# A nanobody against a phage tail assembly protein

The target is a phage tail assembly protein from a bacterial source, and the sequence here may be just one domain of it.

Target sequence: MEKITLEYPVEIDGQNYGELSMRRPVLRDMLIAEQKGGSDLKKESVTFSNLCEVTPEIIQALDMKDYKKLQAVYSGFLS

Starting nanobody: QVQLVESGGGLVQAGDSLRLACAASGITSNIAAYGWFRQAPGKEREYIARIGVSVGNTYYADSVKGRYTISRDNAKNTAYLQMNSLKPEDTANYYCAAAGYYGYGTDEEDYDYWGQGTQVTVSS

The two are predicted to dock like this:
């Protein structure tokens, strides 16, 4: 499990997120994202929502600099 | 392929505490989140709380915030609901549910597996 400190914290419904934690993905995470459908970017965001255990709304509200941090952590699990 | 069995319900007095347990069996690696719902007589089933299996992030319905705590023990494949400061309005059948993904998780349709429920009755 890896921690990601958000440079631009997210506030949704009165909850503040300054940090996310991402678990290691398994193949089922990808299969669930495929079931939900949509663009590649949408599927990736659903995957991160599940791996971080936050709602998709939180992932969708991230600054792209922080979103790229999630992408880097995810890629690091695969290497 | 996942079975959920709730326990810990009963009759208590207003102001009491009660702890529910939800034991999962079967292919428990399919579980990404546990949820608790309740149904009072004559009412629709309502969402109470959700916890993720791995990170452990939690969400609560406003009606129970500050009084209920959801937790889990992954070694036992068990989720818990600690209910404090119980009120007669908390009287309901309490259901454990499990889903293969975390998502929004407040709708019944988001959960793939359900327990049969355990009755909690709070007398005034």
């Amino acid at each position: 499990m890896e921690k990601i400190t958000l440079e631009y914290p997210v506030e949704i419904d009165g909850q503040n997120y300054g940090e996310l934690s991402m678990r290691r993905p398994v193949l089922r995470d990808m299969l669930i994202a495929e079931q939900k459908g949509g663009s590649d970017l949408k599927k990736e965001s659903v995957t991160f929502s599940n791996l971080c255990e936050v709602t998709p709304e939180i992932i969708q509200a991230l600054d792209m600099k922080d979103y790229k941090k999630l992408q880097a952590v995810y890629s690091g699990f695969l290497s | 392929q996942v079975q959920l069995v709730e326990s810990g319900g009963g009759l208590v007095q207003a102001g009491d505490s009660l702890r529910l347990a939800c034991a999962a069996s079967g292919i428990t690696s399919n579980i990404a989140a546990y949820g608790w719902f309740r149904q009072a007589p004559g009412k629709e089933r309502e969402y109470i709380a959700r916890i993720g299996v791995s990170v452990g992030n939690t969400y609560y319905a406003d009606s129970v915030k500050g009084r209920y705590t959801i937790s889990r023990d992954n070694a036992k494949n068990t989720a818990y609901l600690q209910m404090n400061s119980l009120k007669p309005e908390d009287t309901a059948n309490y259901y454990c549910a499990a889903a293969g993904y975390y998502g929004y998780g407040t709708d019944e349709e988001d959960y793939d597996y359900w327990g049969q429920g355990t009755q909690v009755t709070v007398s005034s």

The site combines the target's loop residues R23 and E53 to T55 with helical residues such as R28, I32, K36 and N50. The binder is a 124-residue nanobody, numbered sequentially rather than by an antibody scheme, and its binding loops are CDR1, CDR2 and CDR3. Nothing here has been tested in a laboratory, so all structures and effects on binding are computed. Each variant is compared with the parent sequence, the best design up to that point.

## CDR2 and CDR1

What happens when the binder's CDR2 takes S54N and V55L together? Predicted binding is greatly reduced. In the parent, S54 rests against target R23, V55 sits against target M1, S21 and E53, and both hydrogen-bond to E53 through their backbones. The variant cannot be placed reliably on the target, and this pair alone cannot show which enlargement is responsible.

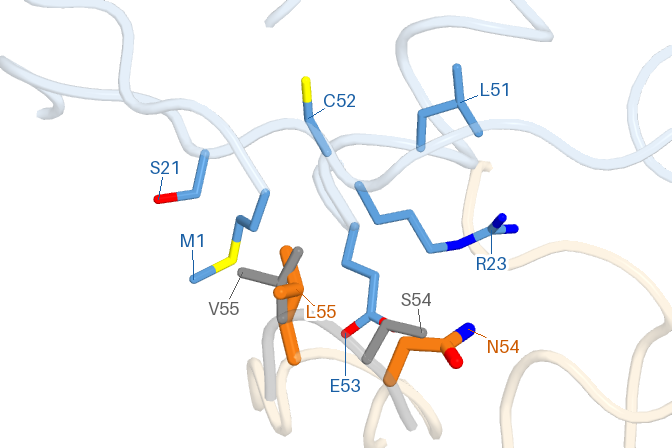
S54N and V55L near target M1, S21, R23 and E53, with old side chains gray, new ones orange and target residues blue. The close-ups each come from a single predicted structure, whose polar contacts are dashed; the discussion ignores those that don't recur across predictions.

How does A32Y, in CDR1, fare? It reduces predicted binding. The alanine only grazes target E53, whereas the tyrosine reaches target R28 and I32. Despite some gains elsewhere, binder N57 and G103 lose backbone hydrogen bonds to target E53 and N50, suggesting that the rigid ring shifts the neighboring loops.

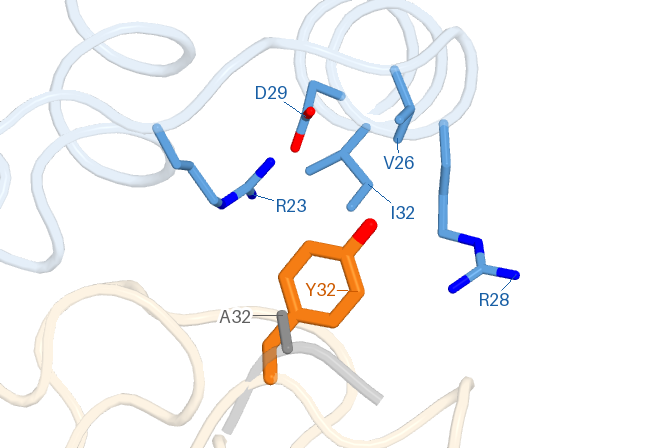
A32Y with target R28, D29 and I32.

What if S54A removes the hydroxyl from the CDR2 serine? Predicted binding is reduced. Alanine keeps both the contact with target R23 and the backbone bond to target E53, but binder S29, V53 and Y59 lose hydrogen bonds to the target. The hydroxyl may help hold the loop in shape.

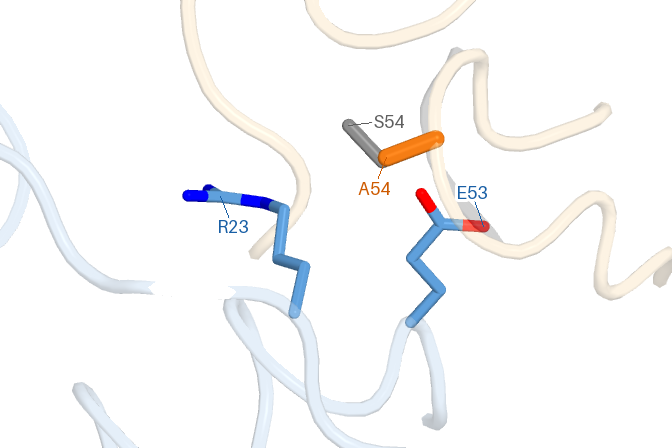
S54A beside target R23 and E53.

## Around target E53

What comes of pairing V53Y in CDR2 with G103A in CDR3? Predicted binding is improved, and this variant becomes the parent sequence. Y53 keeps the valine's backbone bond to target E53, while A103 keeps the glycine's bond to target N50 and adds a contact with E53. Binder G100 and Y101 engage target R28, and Y101 gains a backbone bond to N50, although S29, N57 and Y59 give up hydrogen bonds. The new methyl may fill a small gap, but neither mutation can be credited separately.

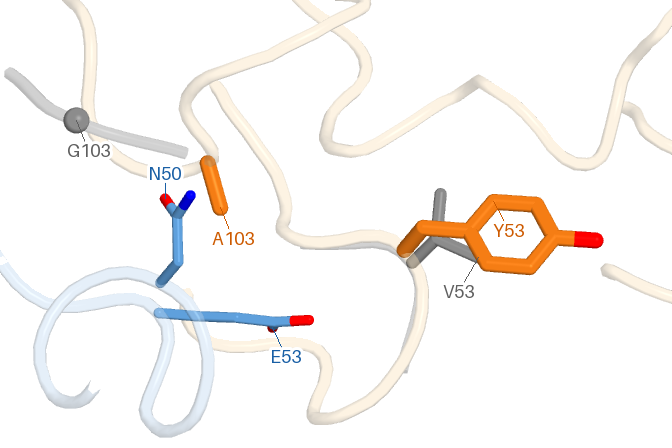
V53Y and G103A near target N50 and E53, with the old binder laid onto the new pose.

What does V55P do in CDR2? Predicted binding is sharply reduced, and no dependable pose emerges. Proline lacks a backbone NH and restricts the chain, so it plausibly disrupts both the valine's bond to target E53 and its fit against target M1 and S21.

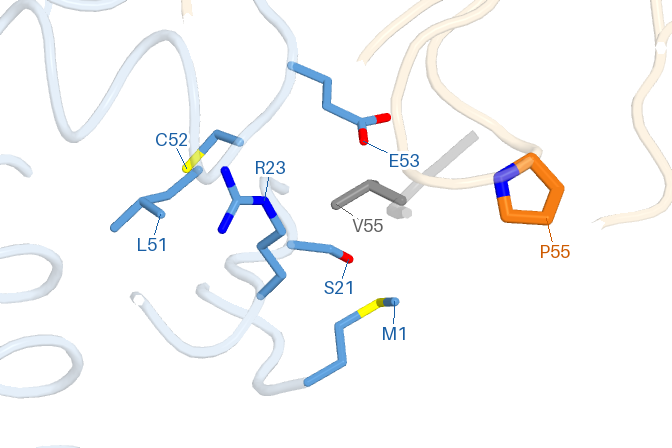
V55P laid onto the parent's pose, near target M1, S21 and E53.

How does the binder respond to Y53L? This mutation reduces predicted binding. Leucine makes the same backbone bond to target E53 as tyrosine, so the contacts do not explain the difference.

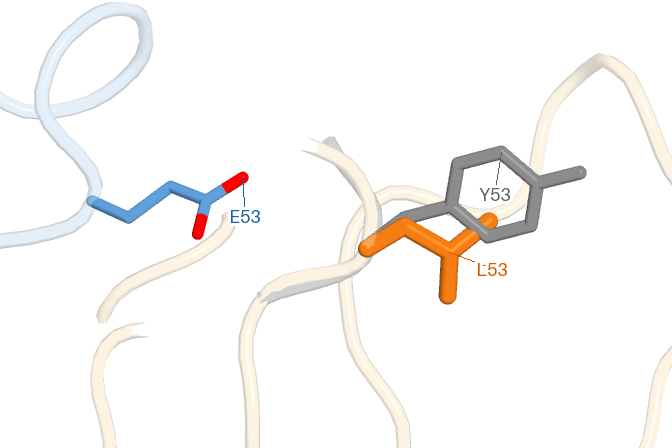
Y53L beside target E53.

What about G56L, further along CDR2? Predicted binding is greatly reduced. The glycine's backbone bonds to target E53, but with leucine the complex has no trustworthy arrangement. The loop may need a backbone bend that glycine adopts easily, or may lack room for a side chain.

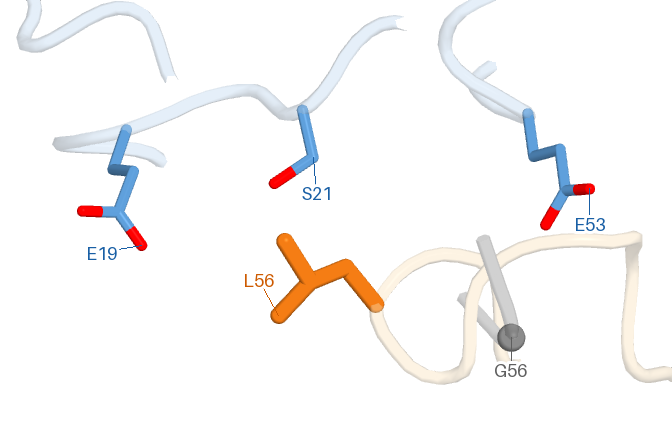
G56L laid onto the parent's pose, near target E19, S21 and E53.

What follows when N30S in CDR1 accompanies the reversion A103G? The pair reduces predicted binding by a wide margin. N30 lies against target R28, which the shorter serine scarcely reaches, and binder G100 and Y101 also lose hold of R28. Glycine at 103 loses the bond to target N50 and the contact with E53. Either shortening could matter, and gains at binder N57 and Y59 do not appear to compensate.

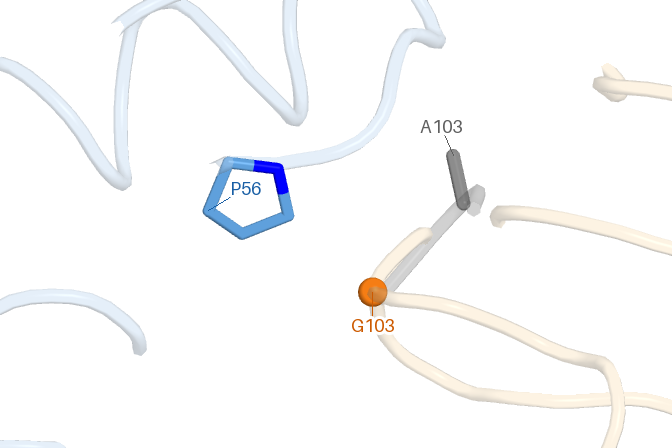
A103G near target P56, with the old binder laid onto the new pose.

Where does V55H leave the design? Its predicted binding is much reduced, with no reliable placement on the target. A broad, polar ring probably fits poorly where the compact valine meets target M1, S21 and E53.

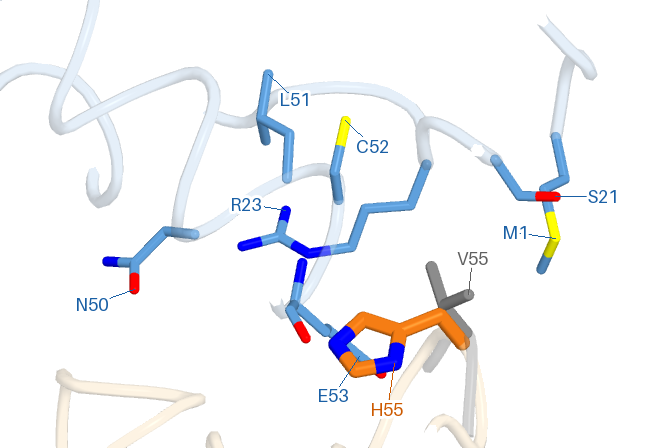
V55H laid onto the parent's pose, near target M1, S21, R23 and E53.

What is the effect of A32M together with V55K? Predicted binding is heavily reduced. The variant has no credible pose from which to read new contacts. Lysine might seem suited to the acidic target E53, but a long, charged chain is a poor substitute for valine's shape. Earlier results at 55 make it the likelier cause, though A32M is not separated here.

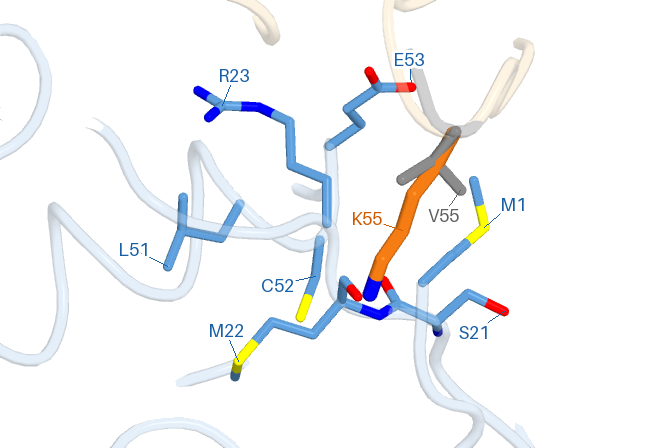
V55K laid onto the parent's pose, near target M1, S21, R23 and E53.

And if N30E is combined with G56A? Predicted binding is again greatly reduced. Glutamate could in principle pair with target R28, the asparagine's partner, but no well-defined complex is found. Even a methyl at 56 may disturb the bend beside target E53, although the two effects cannot be untangled.

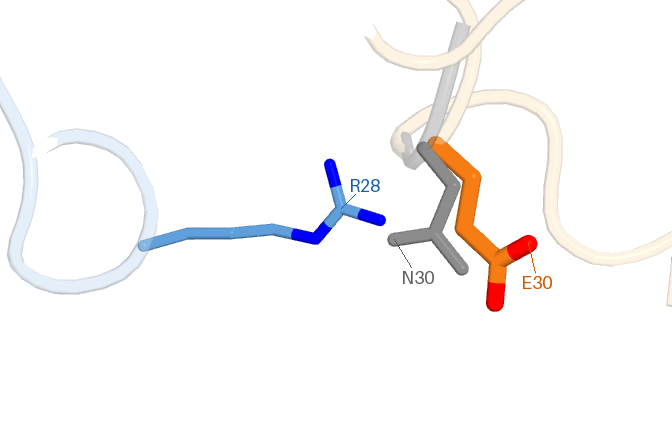
N30E laid onto the parent's pose, beside target R28.

## CDR3 and the target's helical residues

What does Y102S do in CDR3? It leaves predicted binding reduced. In the current parent, the tyrosine covers target I32 and K36, whose hydrocarbon portions suit an aromatic ring. Serine only brushes target N50, and a new contact between binder A103 and N50 seems too little to replace the lost surface.

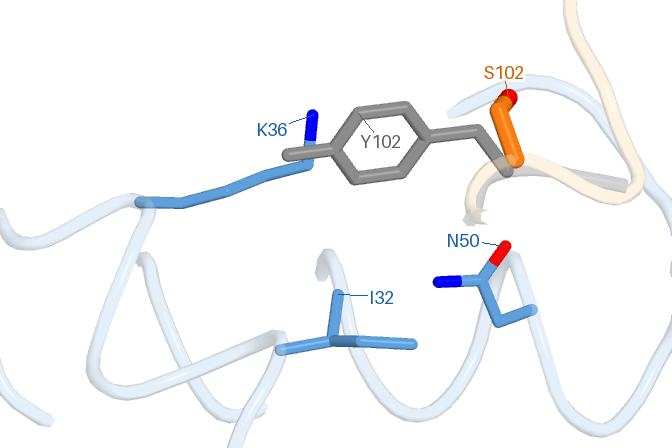
Y102S with target I32, K36 and N50.

How does Y104L compare? Predicted binding is strongly reduced. The tyrosine spans target S49, V54, T55 and P56, while leucine keeps S49 and V54 and reaches E53 in place of T55 and P56. Binder Y53 and A103 also lose their links to E53. Aromatic rings stack well on proline, so greasiness alone is probably not enough here.

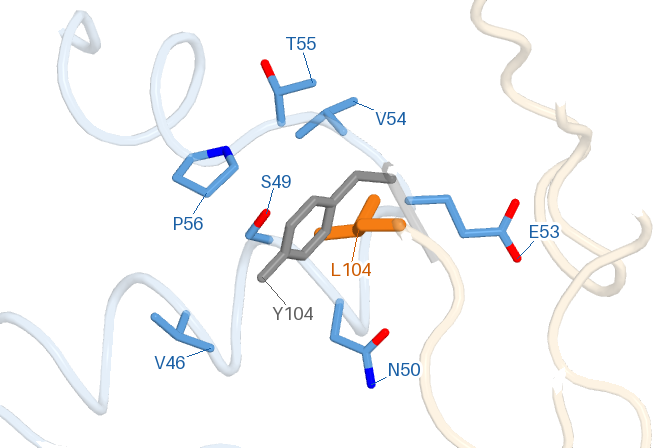
Y104L among target S49, E53, V54, T55 and P56.

## CDR1 and its neighboring loops

What happens with N30S and S54N together? Predicted binding is reduced substantially. N54 preserves the serine's contacts with target R23 and E53, but S30 hardly meets target R28. Binder Y101 also comes away from R28, and Y102 from target I32. This points toward N30S without isolating it. Since N54 allows a pose here, V55L becomes the likelier reason that the first variant lacked one.

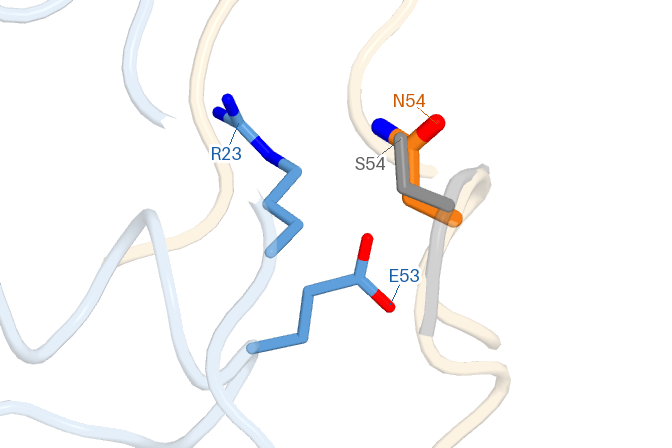
S54N beside target R23 and E53.

What does A32M do by itself? Predicted binding is improved, and the mutation is carried into the parent sequence. Where alanine only grazed target E53, methionine settles against target N50, though binder Y101 loses its contact with target R28. A flexible chain may fill this space without the disturbance seen with tyrosine in the earlier parent. The result also implicates V55K in the earlier pairing.

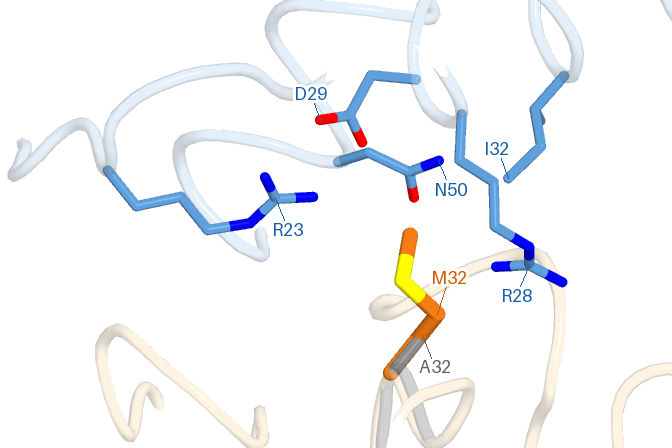
A32M among target R28, D29, I32 and N50.

How do N30S and G100D act on this parent? Together they greatly reduce predicted binding. S30 has no lasting contact with the target, and D100 trades the glycine's backbone bond to target R28 for a faint touch, despite their opposite charges. Binder Y101 regains R28, but M32 leaves target N50 and Y102 leaves target I32. Either mutation could be responsible.

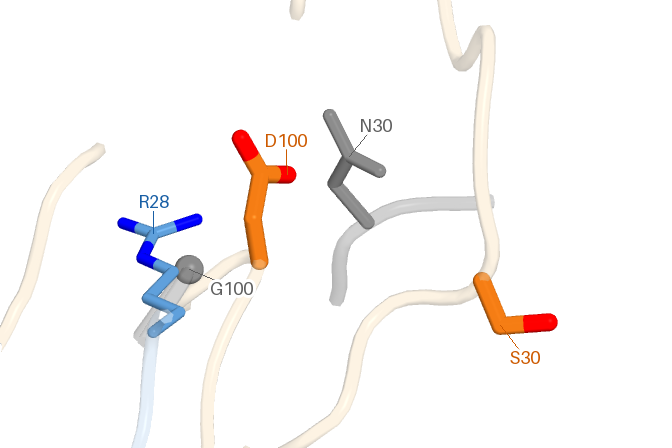
N30S and G100D near target R28, with the old binder laid onto the new pose.

What about V55D combined with Y104F? Predicted binding is severely reduced, and the binder cannot be positioned with confidence. Aspartate would put a negative charge beside target E53, which may repel it. Phenylalanine keeps the ring that lies over target T55 and P56, but the pair cannot tell us whether the hydroxyl matters.

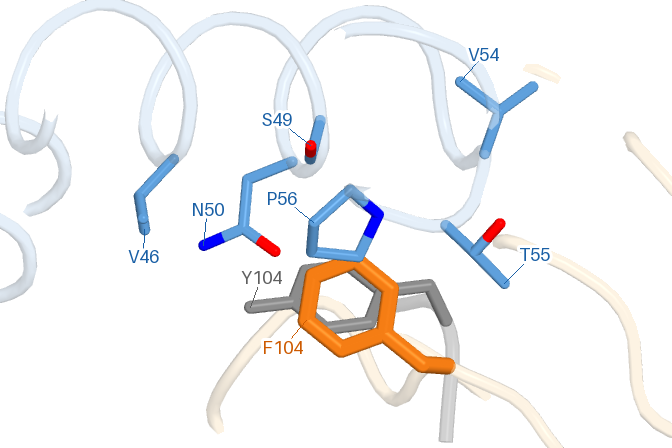
Y104F laid onto the parent's pose, near target S49, V54, T55 and P56.

## What this target wants

The best design carries A32M, V53Y and G103A. Its predicted binding is greatly improved over the start, and its modelled interface is moderately confident.

Final nanobody: QVQLVESGGGLVQAGDSLRLACAASGITSNIMAYGWFRQAPGKEREYIARIGYSVGNTYYADSVKGRYTISRDNAKNTAYLQMNSLKPEDTANYYCAAAGYYAYGTDEEDYDYWGQGTQVTVSS

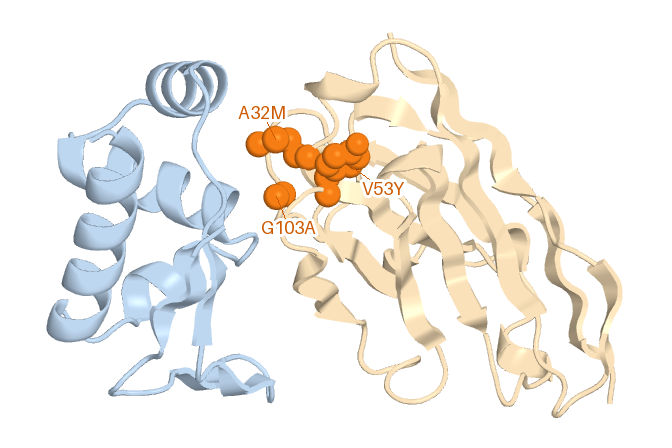
The final complex, with the target pale blue, the binder pale orange and the side chains that differ from the start as orange spheres.

The predictions favor a CDR2 whose backbone, from binder positions 53 to 57, hydrogen-bonds to target E53. That arrangement appears to want small S54, compact V55 and flexible G56, with tyrosine preferred to leucine at 53.

In CDR3, they favor aromatic side chains, with Y102 over target I32 and K36 and Y104 over target V54, T55 and P56. Small A103, tested only alongside other mutations, sits against target N50 and E53, and flexible M32 from CDR1 also reaches N50. Binder N30 and G100 hold target R28 and seem best kept, although neither is changed alone.

The predictions argue against replacing V55 or G56, putting a tyrosine ring at 32, or swapping the tyrosines at 102 and 104 for smaller, nonaromatic residues. They also give no support to adding a charge simply because the opposite charge lies nearby on the target.